# Meeting a Mixed Surface: A Minibinder against an FHA Domain

The target is an FHA domain-containing protein from Myxococcia. FHA domains are best known for recognizing phosphothreonine-containing peptides. The site considered here poses a mixed chemical problem: greasy strand residues lie close to a polar loop and to a stretch where acidic and basic side chains alternate. A binder must cover the first, fit the second and match charges on the third. Every structure below is a computer model, and every binding effect is a prediction drawn from modelled interfaces, not a measurement.

Target sequence: MAPTMPPAQSSESQFPALAPSEDFEPRAKPGDADADSLVRRRLTRLPALEQVSGPGAPRHCPLESERTTLGRGDDADIRVESSGVSGRHLLLLRQGAEVLIEDLESRNGTYLNGLRVSRAVLKEGDSIMAGDAIFLFHEGD

The binder is an 89-residue minibinder, and it is the first parent sequence.

Starting binder sequence: QVSPERIAEVIRRKLDRDLGENAPDFEVEPTSDEALEEFEVEEEGDGTRLTLNVLGFRFTFRLPKGVSPYMLLWIIFLVQYTVRRLRRQ

The two are predicted to dock like this:
């Protein structure tokens, strides 16, 4: 009947503190390459999800693979331990410079900026909600 | 130190970008209780009112009747995130 809605609360326990951000100018000074300097060919930032609310927050989840699953299941690449998140909830696909999100027939749906989606292209600053987990999408270079 | 007008501008821009014609109207005013963080949802005639208190600011959103709980949660998140970010500047 009615959708599950978080109870009204007078505290911030269900909402994140202000998340750290990668929106600052690059401040890192190169100079100390580690022993793996040959792998420094990854000089650009990967696209990433920043988890700002829900179990496991806060965390930074770079999208290192072409395909990244998010879900409650043990085999999800980004695991969210919430009853509102399906075992395999959604898929993130890197396609060139774009990242697509696809709902994997989740029980409660995938929400992009408050709107339910089946599939969409992500843009910098988009909010993704799965259950009570909220992620911000950051484009890569 | 950050003004209600600056906060409203940032939030309105984000709502317009993400929701277009469906962006809700809202008002913001300063409050004296910076520690109070809460929200309240009330049905009002032909719509829904969402009231939020975040770090010394009170927001009042006018939303359509039957607004999705996920839209409410997203608006709450957007406001909290924005106020916290701008107060750190």
């Amino acid at each position: 009947m009615a959708p599950t809605m978080p109870p009204a609360q007078s505290s911030e326990s269900q909402f994140p503190a202000l998340a750290p951000s990668e929106d600052f100018e690059p401040r890192a000074k190169p100079g100390d390459a580690d022993a793996d300097s040959l792998v420094r060919r990854r000089l650009t930032r990967l696209p990433a999800l920043e988890q700002v609310s829900g179990p496991g927050a806060p965390r930074h989840c770079p999208l290192e693979s072409e395909r990244t699953t998010l879900g409650r299941g043990d085999d999800a690449d980004i695991r969210v331990e919430s009853s509102g998140v399906s075992g395999r909830h959604l898929l993130l696909l890197r396609q060139g410079a774009e990242v697509l999100i696809e709902d994997l027939e989740s029980r409660n749906g995938t929400y992009l900026n408050g709107l339910r989606v089946s599939r969409a292209v992500l843009k910098e600053g988009d909010s993704i909600m799965a259950g009570d987990a909220i992620f911000l999408f950051h484009e890569g270079d | 130190q950050v003004s209600p007008e600056r906060i409203a501008e940032v939030i309105r821009r984000k709502l317009d970008r993400d929701l277009g014609e469906n962006a809700p109207d809202f008002e913001v005013e300063p409050t004296s209780d910076e520690a109070l963080e809460e929200f309240e949802v009330e049905e009002e005639g032909d719509g829904t009112r969402l009231t939020l208190n975040v770090l010394g600011f009170r927001f009042t959103f006018r939303l359509p009747k039957g607004v999705s709980p996920y839209m409410l949660l997203w608006i709450i998140f957007l406001v909290q995130y924005t106020v916290r970010r701008l107060r750190r500047q």

In the starting model, the binder's helix 1 places K14, R17 and D18 near the target's G125, E124 and N113. Its helix 2 supplies most of the remaining contacts: Y70, M71 and W74 sit over the target's Y111 to L115 loop, while L73, F77 and Y81 face M129, I134 and L136. From strand 2, F39 touches the target's A8.

## 1. R17H, E38N and Q80F

It is the R17H, E38N, Q80F variant whose binding is assessed here, and that binding is predicted to be weaker than the parent sequence's. The parent stays as it was. On helix 1, binder R17 hydrogen-bonds to the backbone of target E124, although it also sits near the like-charged K123. H17 loses that bond and only grazes K123. Positions 38 and 80 have no lasting target contact before or after. The lost bond is a plausible cause, but the three mutations are not separated.

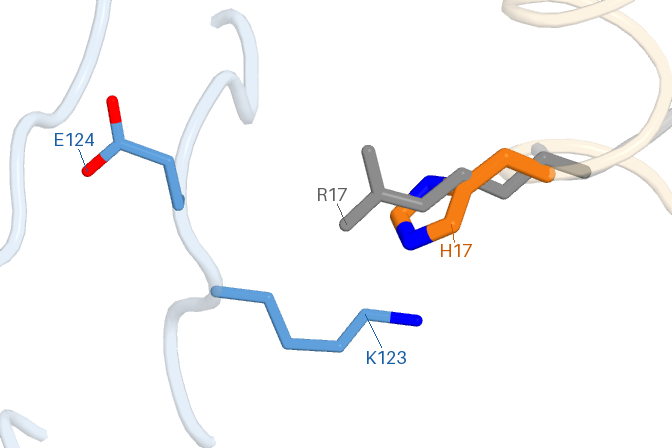
Close-up of R17H, with the old side chain in gray, the new one in orange and target residues K123 and E124 in blue. The close-ups each come from a single predicted structure, whose polar contacts are dashed; the text counts only contacts that most of the models share.

## 2. F77I

Tried F77I; binding to the target drops by a large margin, per model, and the mutation is not kept. Binder F77, on helix 2, packs against target V52, I134 and L136. With I77 the model finds no placement it can trust, so there are no new contacts to compare. Isoleucine is smaller than phenylalanine but still hydrophobic, so a loss of greasy character cannot be the reason. The contacts leave the size of the drop unexplained.

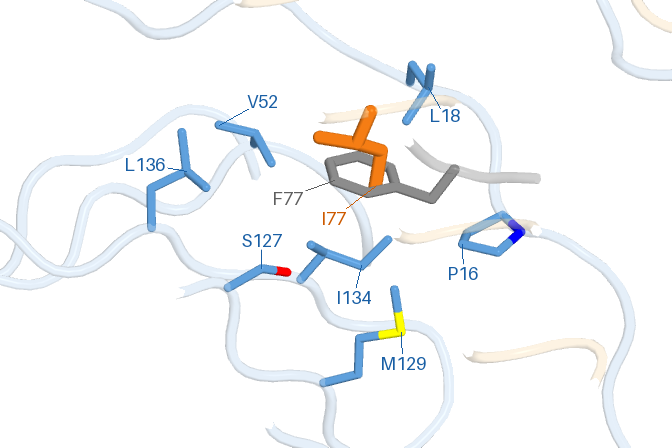
Close-up of F77I, with target residues including V52, M129, I134 and L136.

## 3. F39W and W74Y

What happens to predicted binding with F39W and W74Y together is that it goes up. Both mutations are carried forward into a new parent sequence. On strand 2, F39 touches only target A8, whereas W39 reaches P6, P7, A8 and Q9. On helix 2, W74 packs on N113 and G114 and hydrogen-bonds to S127; Y74 packs on all three but no longer shows the bond. The larger tryptophan surface may help at position 39, though the pair cannot be credited separately.

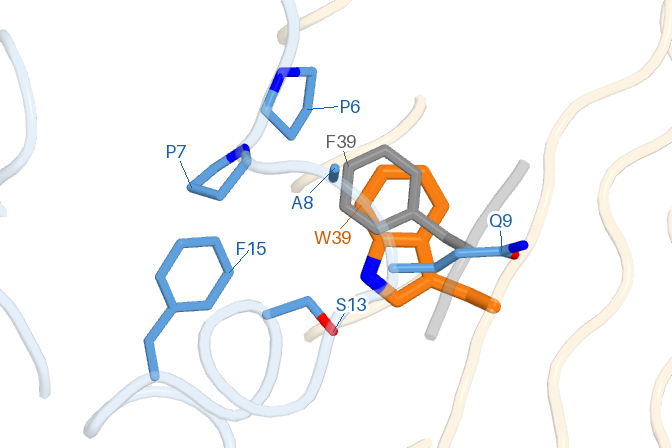
Close-up of F39W, with target residues P6, P7, A8, Q9, S13 and F15.

## 4. E37D, Y81W and R84F

The E37D, Y81W, R84F combination compromises predicted affinity for the target, and the parent sequence stands. Loop residue 37 has no steady contact in either form. On helix 2, W81 keeps Y81's packing on target L136, and F84 packs on A19 and P20 where R84 merely brushed P20 and E22. Meanwhile the pose shifts and W39 loses P6. The local contacts look no poorer, so they do not explain the result.

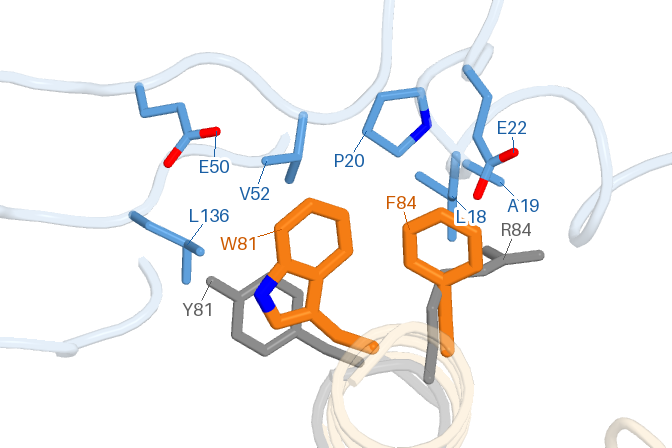
Close-up of Y81W and R84F, with target residues including L18, A19, P20 and L136.

## 5. K14S

It is the K14S variant whose binding is assessed here, and that binding is predicted to be weaker than the parent sequence's. K14 is retained. From helix 1, the K14 side chain hydrogen-bonds to the backbone of target G125. S14 makes no steady contact, and the pose shifts. Serine is probably too short to replace the lysine's reach.

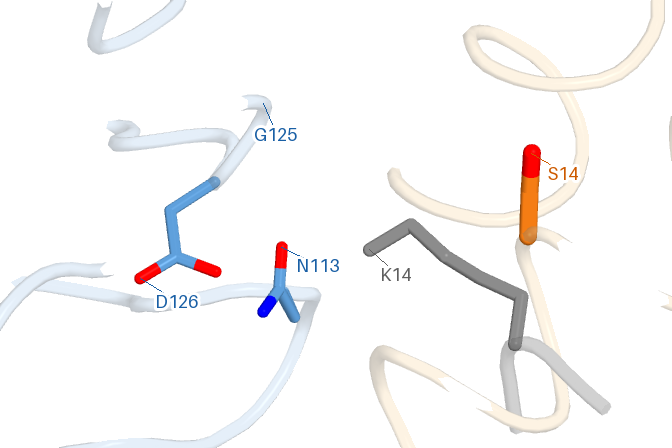
Close-up of K14S, with target residues N113, G125 and D126.

## 6. K14P and Y74I

Tried K14P with Y74I; binding to the target falls steeply, per model, and neither mutation is kept. The parent has K14 bonded to the G125 backbone and Y74 packed on target N113, G114 and S127. For the variant, no dependable placement emerges at either position. Proline tends to disrupt helices, which may contribute at position 14, but the pair leaves the two effects entangled.

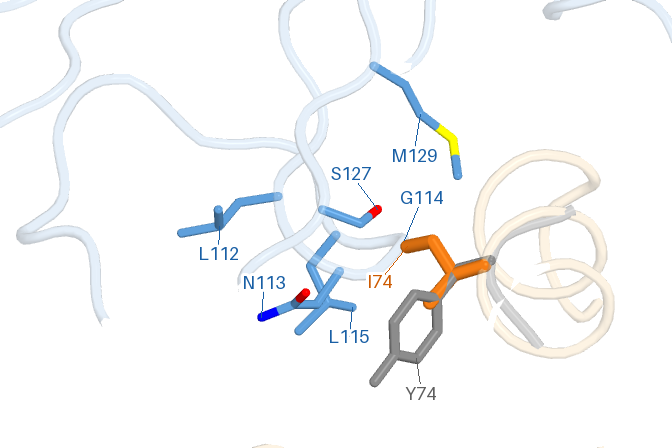
Close-up of Y74I, with the variant laid onto the parent's pose and target residues including N113, G114, S127 and M129.

## 7. Y74F

What happens to predicted binding with Y74F is that it stays about where it was. The parent sequence keeps Y74. F74 packs on the same target residues, N113, G114 and S127, although the pose shifts and K14 loses its hydrogen bond to G125. The two side chains differ only by a hydroxyl group, so the aromatic ring probably does most of the work here.

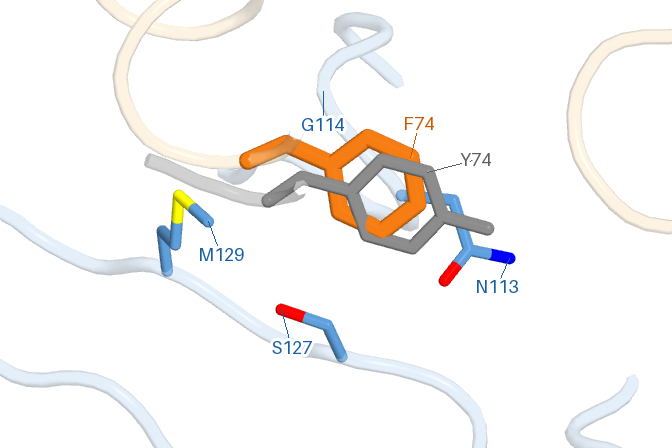
Close-up of Y74F, with target residues N113, G114, S127 and M129.

## 8. E37D

The E37D mutation spares affinity for the target, by prediction: the result is about level, and E37 stays in the parent sequence. E37 lies in a binder loop without a steady partner. D37, equally acidic but shorter, gains a hydrogen bond to target S11. That bond brings no visible benefit, perhaps because a single polar contact adds little here.

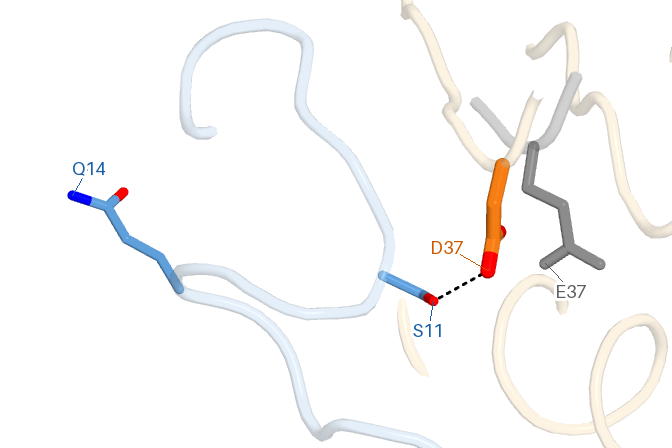
Close-up of E37D, with target residues S11 and Q14.

## 9. Y70F, L73M and Y74S

It is the Y70F, L73M, Y74S variant whose binding is assessed here, and that binding is predicted to be far weaker than the parent sequence's. None of the three is kept. All lie on helix 2, where Y70 packs on target Y111, L73 on P6, F15 and M129, and Y74 on N113, G114 and S127. The model offers no reliable pose for the replacements. Serine's small, polar side chain cannot supply Y74's aromatic surface, a likely contributor, but the blame remains shared.

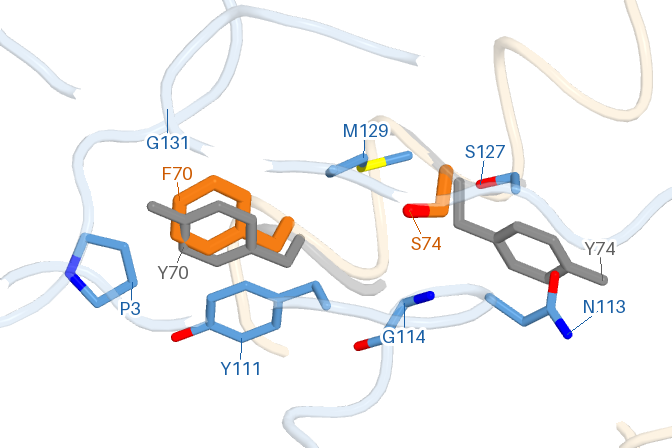
Close-up of Y70F and Y74S, with the variant laid onto the parent's pose and target residues including Y111, N113, G114 and S127.

## 10. F77I

Tried F77I, now beside W39 and Y74; binding to the target rises, per model. I77 is carried forward into a new parent sequence. F77 packs on target V52 and L136, while I77 packs on I134 and L136. The pose shifts: R17 gains packing on K123 and Y70 on M129, while W39 loses Q9 and Y74 loses S127. Isoleucine keeps the contact hydrophobic in less space, which may suit this altered setting. Since the same mutation did badly in the starting design, its value appears to depend on its surroundings.

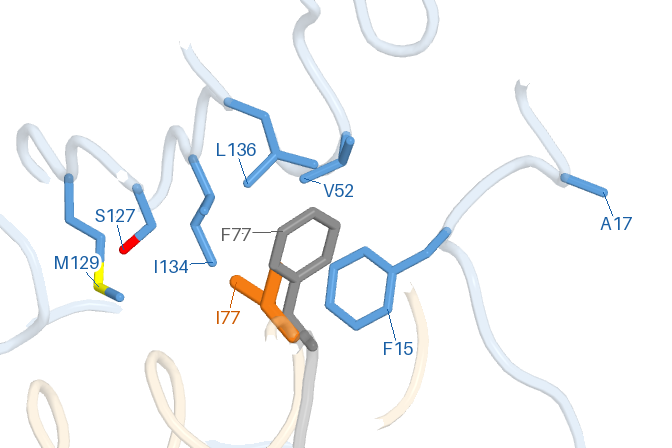
Close-up of F77I, with target residues including V52, M129, I134 and L136.

## 11. L73E and R88F

What happens to predicted binding with L73E and R88F is that it stays much the same, and the parent sequence is unchanged. On helix 2, E73 packs on the same target residues as L73: M5, M129 and I134. R88 only brushes R27, and F88 has no steady contact. An acid beside greasy residues would ordinarily be a poor match, so the level result is surprising; the contacts do not resolve it, and the pose also shifts.

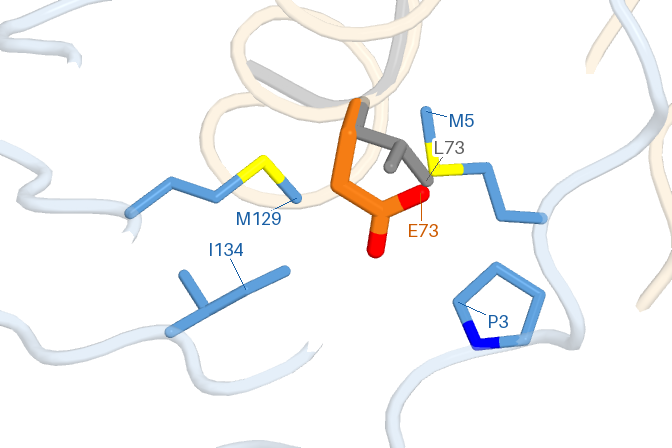
Close-up of L73E, with the old binder laid onto the new pose and target residues P3, M5, M129 and I134.

## 12. Y70R and L73K

The Y70R and L73K pair severely compromises affinity for the target, by prediction, and is not kept. In the parent, Y70 hydrogen-bonds to the backbone of target M1 and packs on A2, P3, Y111, G114 and M129. R70 keeps only Y111 and M129 as packing partners, with a hydrogen bond to Y111. K73 trades M5 and I134 for F15 while holding M129. Replacing two uncharged side chains with positive ones may suit this largely uncharged patch badly, but the pair does not show which matters more.

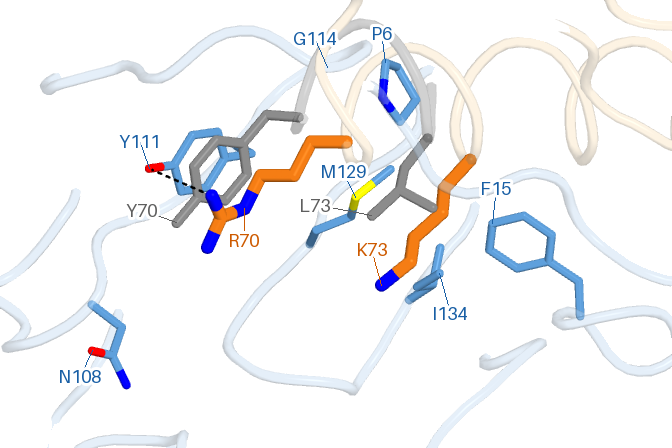
Close-up of Y70R and L73K, with target residues including F15, Y111, G114 and M129.

## 13. D18E and Y81W

It is the D18E, Y81W variant whose binding is assessed here, and that binding is predicted to be far weaker than the parent sequence's. D18 and Y81 remain. On helix 1, E18 keeps D18's hydrogen bond to target N113 but loses its packing there, and it still sits near like-charged D126. On helix 2, W81 adds E50 and V52 to L136. Elsewhere, R17 loses its salt bridge with D126 and its packing on K123. That lost charge pairing may outweigh the tryptophan's extra contacts, though neither mutation can be singled out.

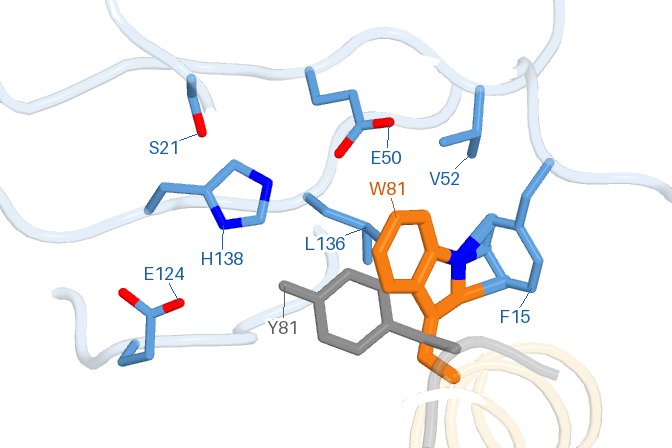
Close-up of Y81W, with target residues including E50, V52, E124 and L136.

## 14. W39F

Tried W39F; binding to the target holds roughly steady, per model, and W39 stays in the parent sequence. W39 packs on target M5, while F39 packs on P6, Q14 and F15. The pose shifts, and the binder's E37, L52 and V54 also gain contact with F15. Either aromatic ring seems able to find greasy surface here, but the added contacts bring no predicted gain.

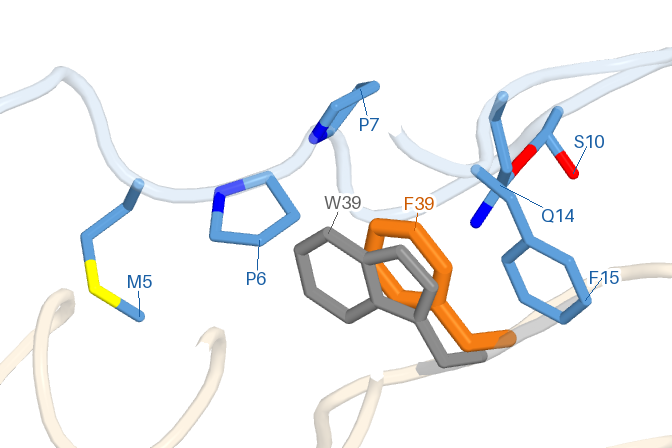
Close-up of W39F, with target residues including M5, P6, Q14 and F15.

## 15. R17K

What happens to predicted binding with R17K is that it goes down, so R17 stays. R17 packs on target K123, hydrogen-bonds to the backbone of E124 and forms a salt bridge with D126. K17 merely skims K123, while Y81 gains packing on V52. Lysine keeps the positive charge, so charge alone does not seem to be enough; arginine's larger, multiply bonding head group probably matters.

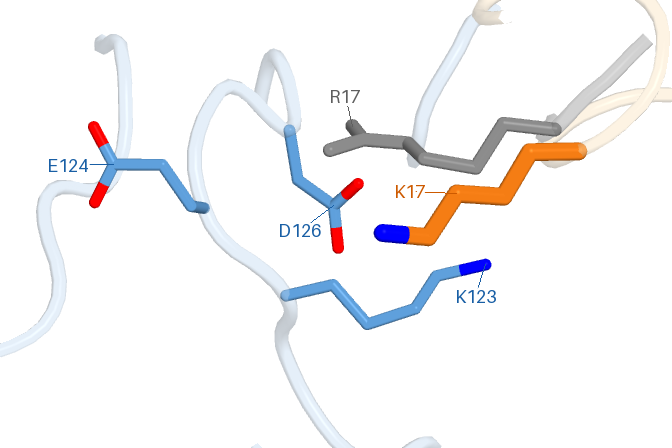
Close-up of R17K, with target residues K123, E124 and D126.

## 16. R17K, E37L and E38Y

The R17K, E37L, E38Y combination compromises affinity for the target, by prediction, and the parent sequence is unchanged. K17 retains packing on K123 but loses both the E124 hydrogen bond and the D126 salt bridge. L37 newly packs on target F15, and Y38 on Q9. Those contacts do not rescue binding in the model. The losses at position 17 are a reasonable explanation, since R17K alone also weakens the prediction.

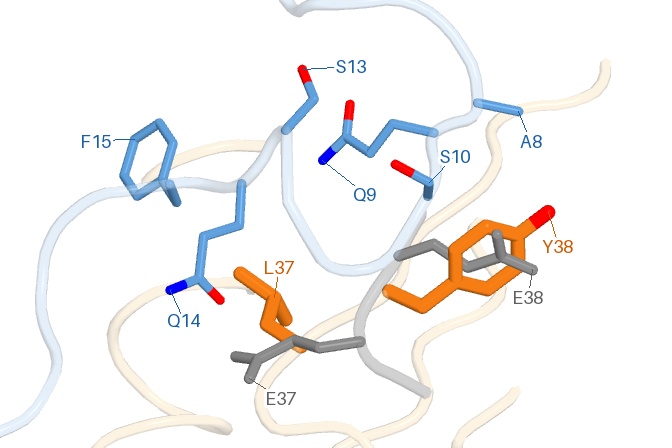
Close-up of E37L and E38Y, with target residues including A8, Q9, Q14 and F15.

## 17. K14R, W39I and R85K

It is the K14R, W39I, R85K variant whose binding is assessed here, and that binding is predicted to be stronger than the parent sequence's. All three mutations are carried forward. R14 packs on target G125, as K14 does, and adds a hydrogen bond to its backbone. I39 packs on F15 instead of M5. R85 only grazes E22, and K85 has no steady contact. Y81 gains L18, while Y70 loses M129. The new bond at G125 may help, but the three are not tested apart.

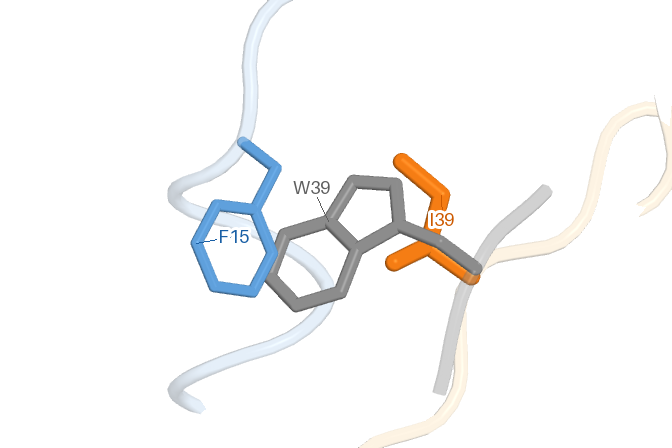
Close-up of W39I, with the old binder laid onto the new pose and target residue F15.

## 18. I39H and L73K

Tried I39H with L73K; binding to the target holds about steady, per model, and the parent sequence keeps I39 and L73. H39 loses I39's packing on target F15. K73 keeps M129 and gains I134, but gives up F15 and P16. Y81 also loses L18 as the pose shifts. Lysine's long hydrocarbon chain may let it rest against greasy residues, yet the contacts do not fully explain why these losses cost so little.

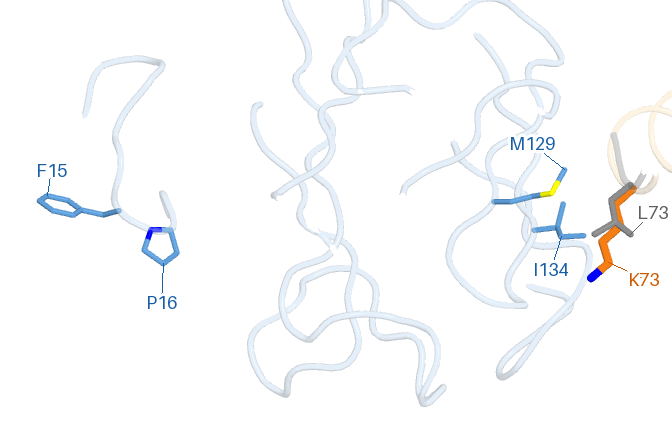
Close-up of L73K, with target residues F15, P16, M129 and I134.

## The resulting design

The best design overall is the parent sequence from trial 17. It differs from the start by K14R, F39I, W74Y, F77I and R85K, and its predicted binding is far stronger.

Final binder sequence: QVSPERIAEVIRRRLDRDLGENAPDFEVEPTSDEALEEIEVEEEGDGTRLTLNVLGFRFTFRLPKGVSPYMLLYIIILVQYTVRKLRRQ

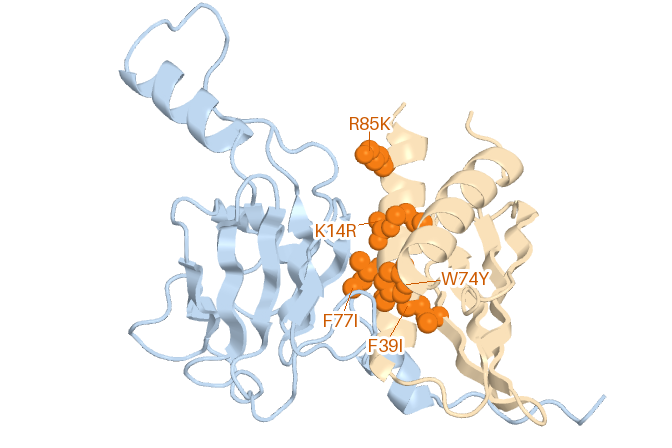
The whole final complex, with the target in pale blue, the binder in pale orange and the side chains that differ from the start as orange spheres.

## What this target wants from a binder

The predictions favor a binder that treats the site's regions differently. Facing target K123 to D126, position 17 calls for arginine: lysine alone weakens predicted binding, and histidine does no better within its combination. Position 14 wants a side chain long enough to bond to the G125 backbone. Serine is too short, and arginine appears in a successful set, though its own share is unknown. D18 is best left alone, with the caution that D18E was tried only alongside Y81W.

Over the N113 and G114 loop, position 74 favors an aromatic ring. Tyrosine and phenylalanine are predicted to be equivalent, while isoleucine and serine appear only in combinations that fail badly. Tyrosine also looks the safer choice at position 70, although its replacements were never isolated.

Against I134 and L136, position 77 needs a hydrophobic side chain whose best size depends on its neighbors. Y81 is worth keeping, since both sets containing Y81W lose ground despite ample contacts. Positions 39 and 73 are more forgiving: 39 accepts several side chains, and 73 tolerates even charged ones in some combinations.

What to avoid, then, is trading R17's paired contacts for looser ones, shortening position 14, or judging a mutation by its number of contacts. F77I adds a final caution: a mutation that fails in one setting may deserve another trial once its surroundings change.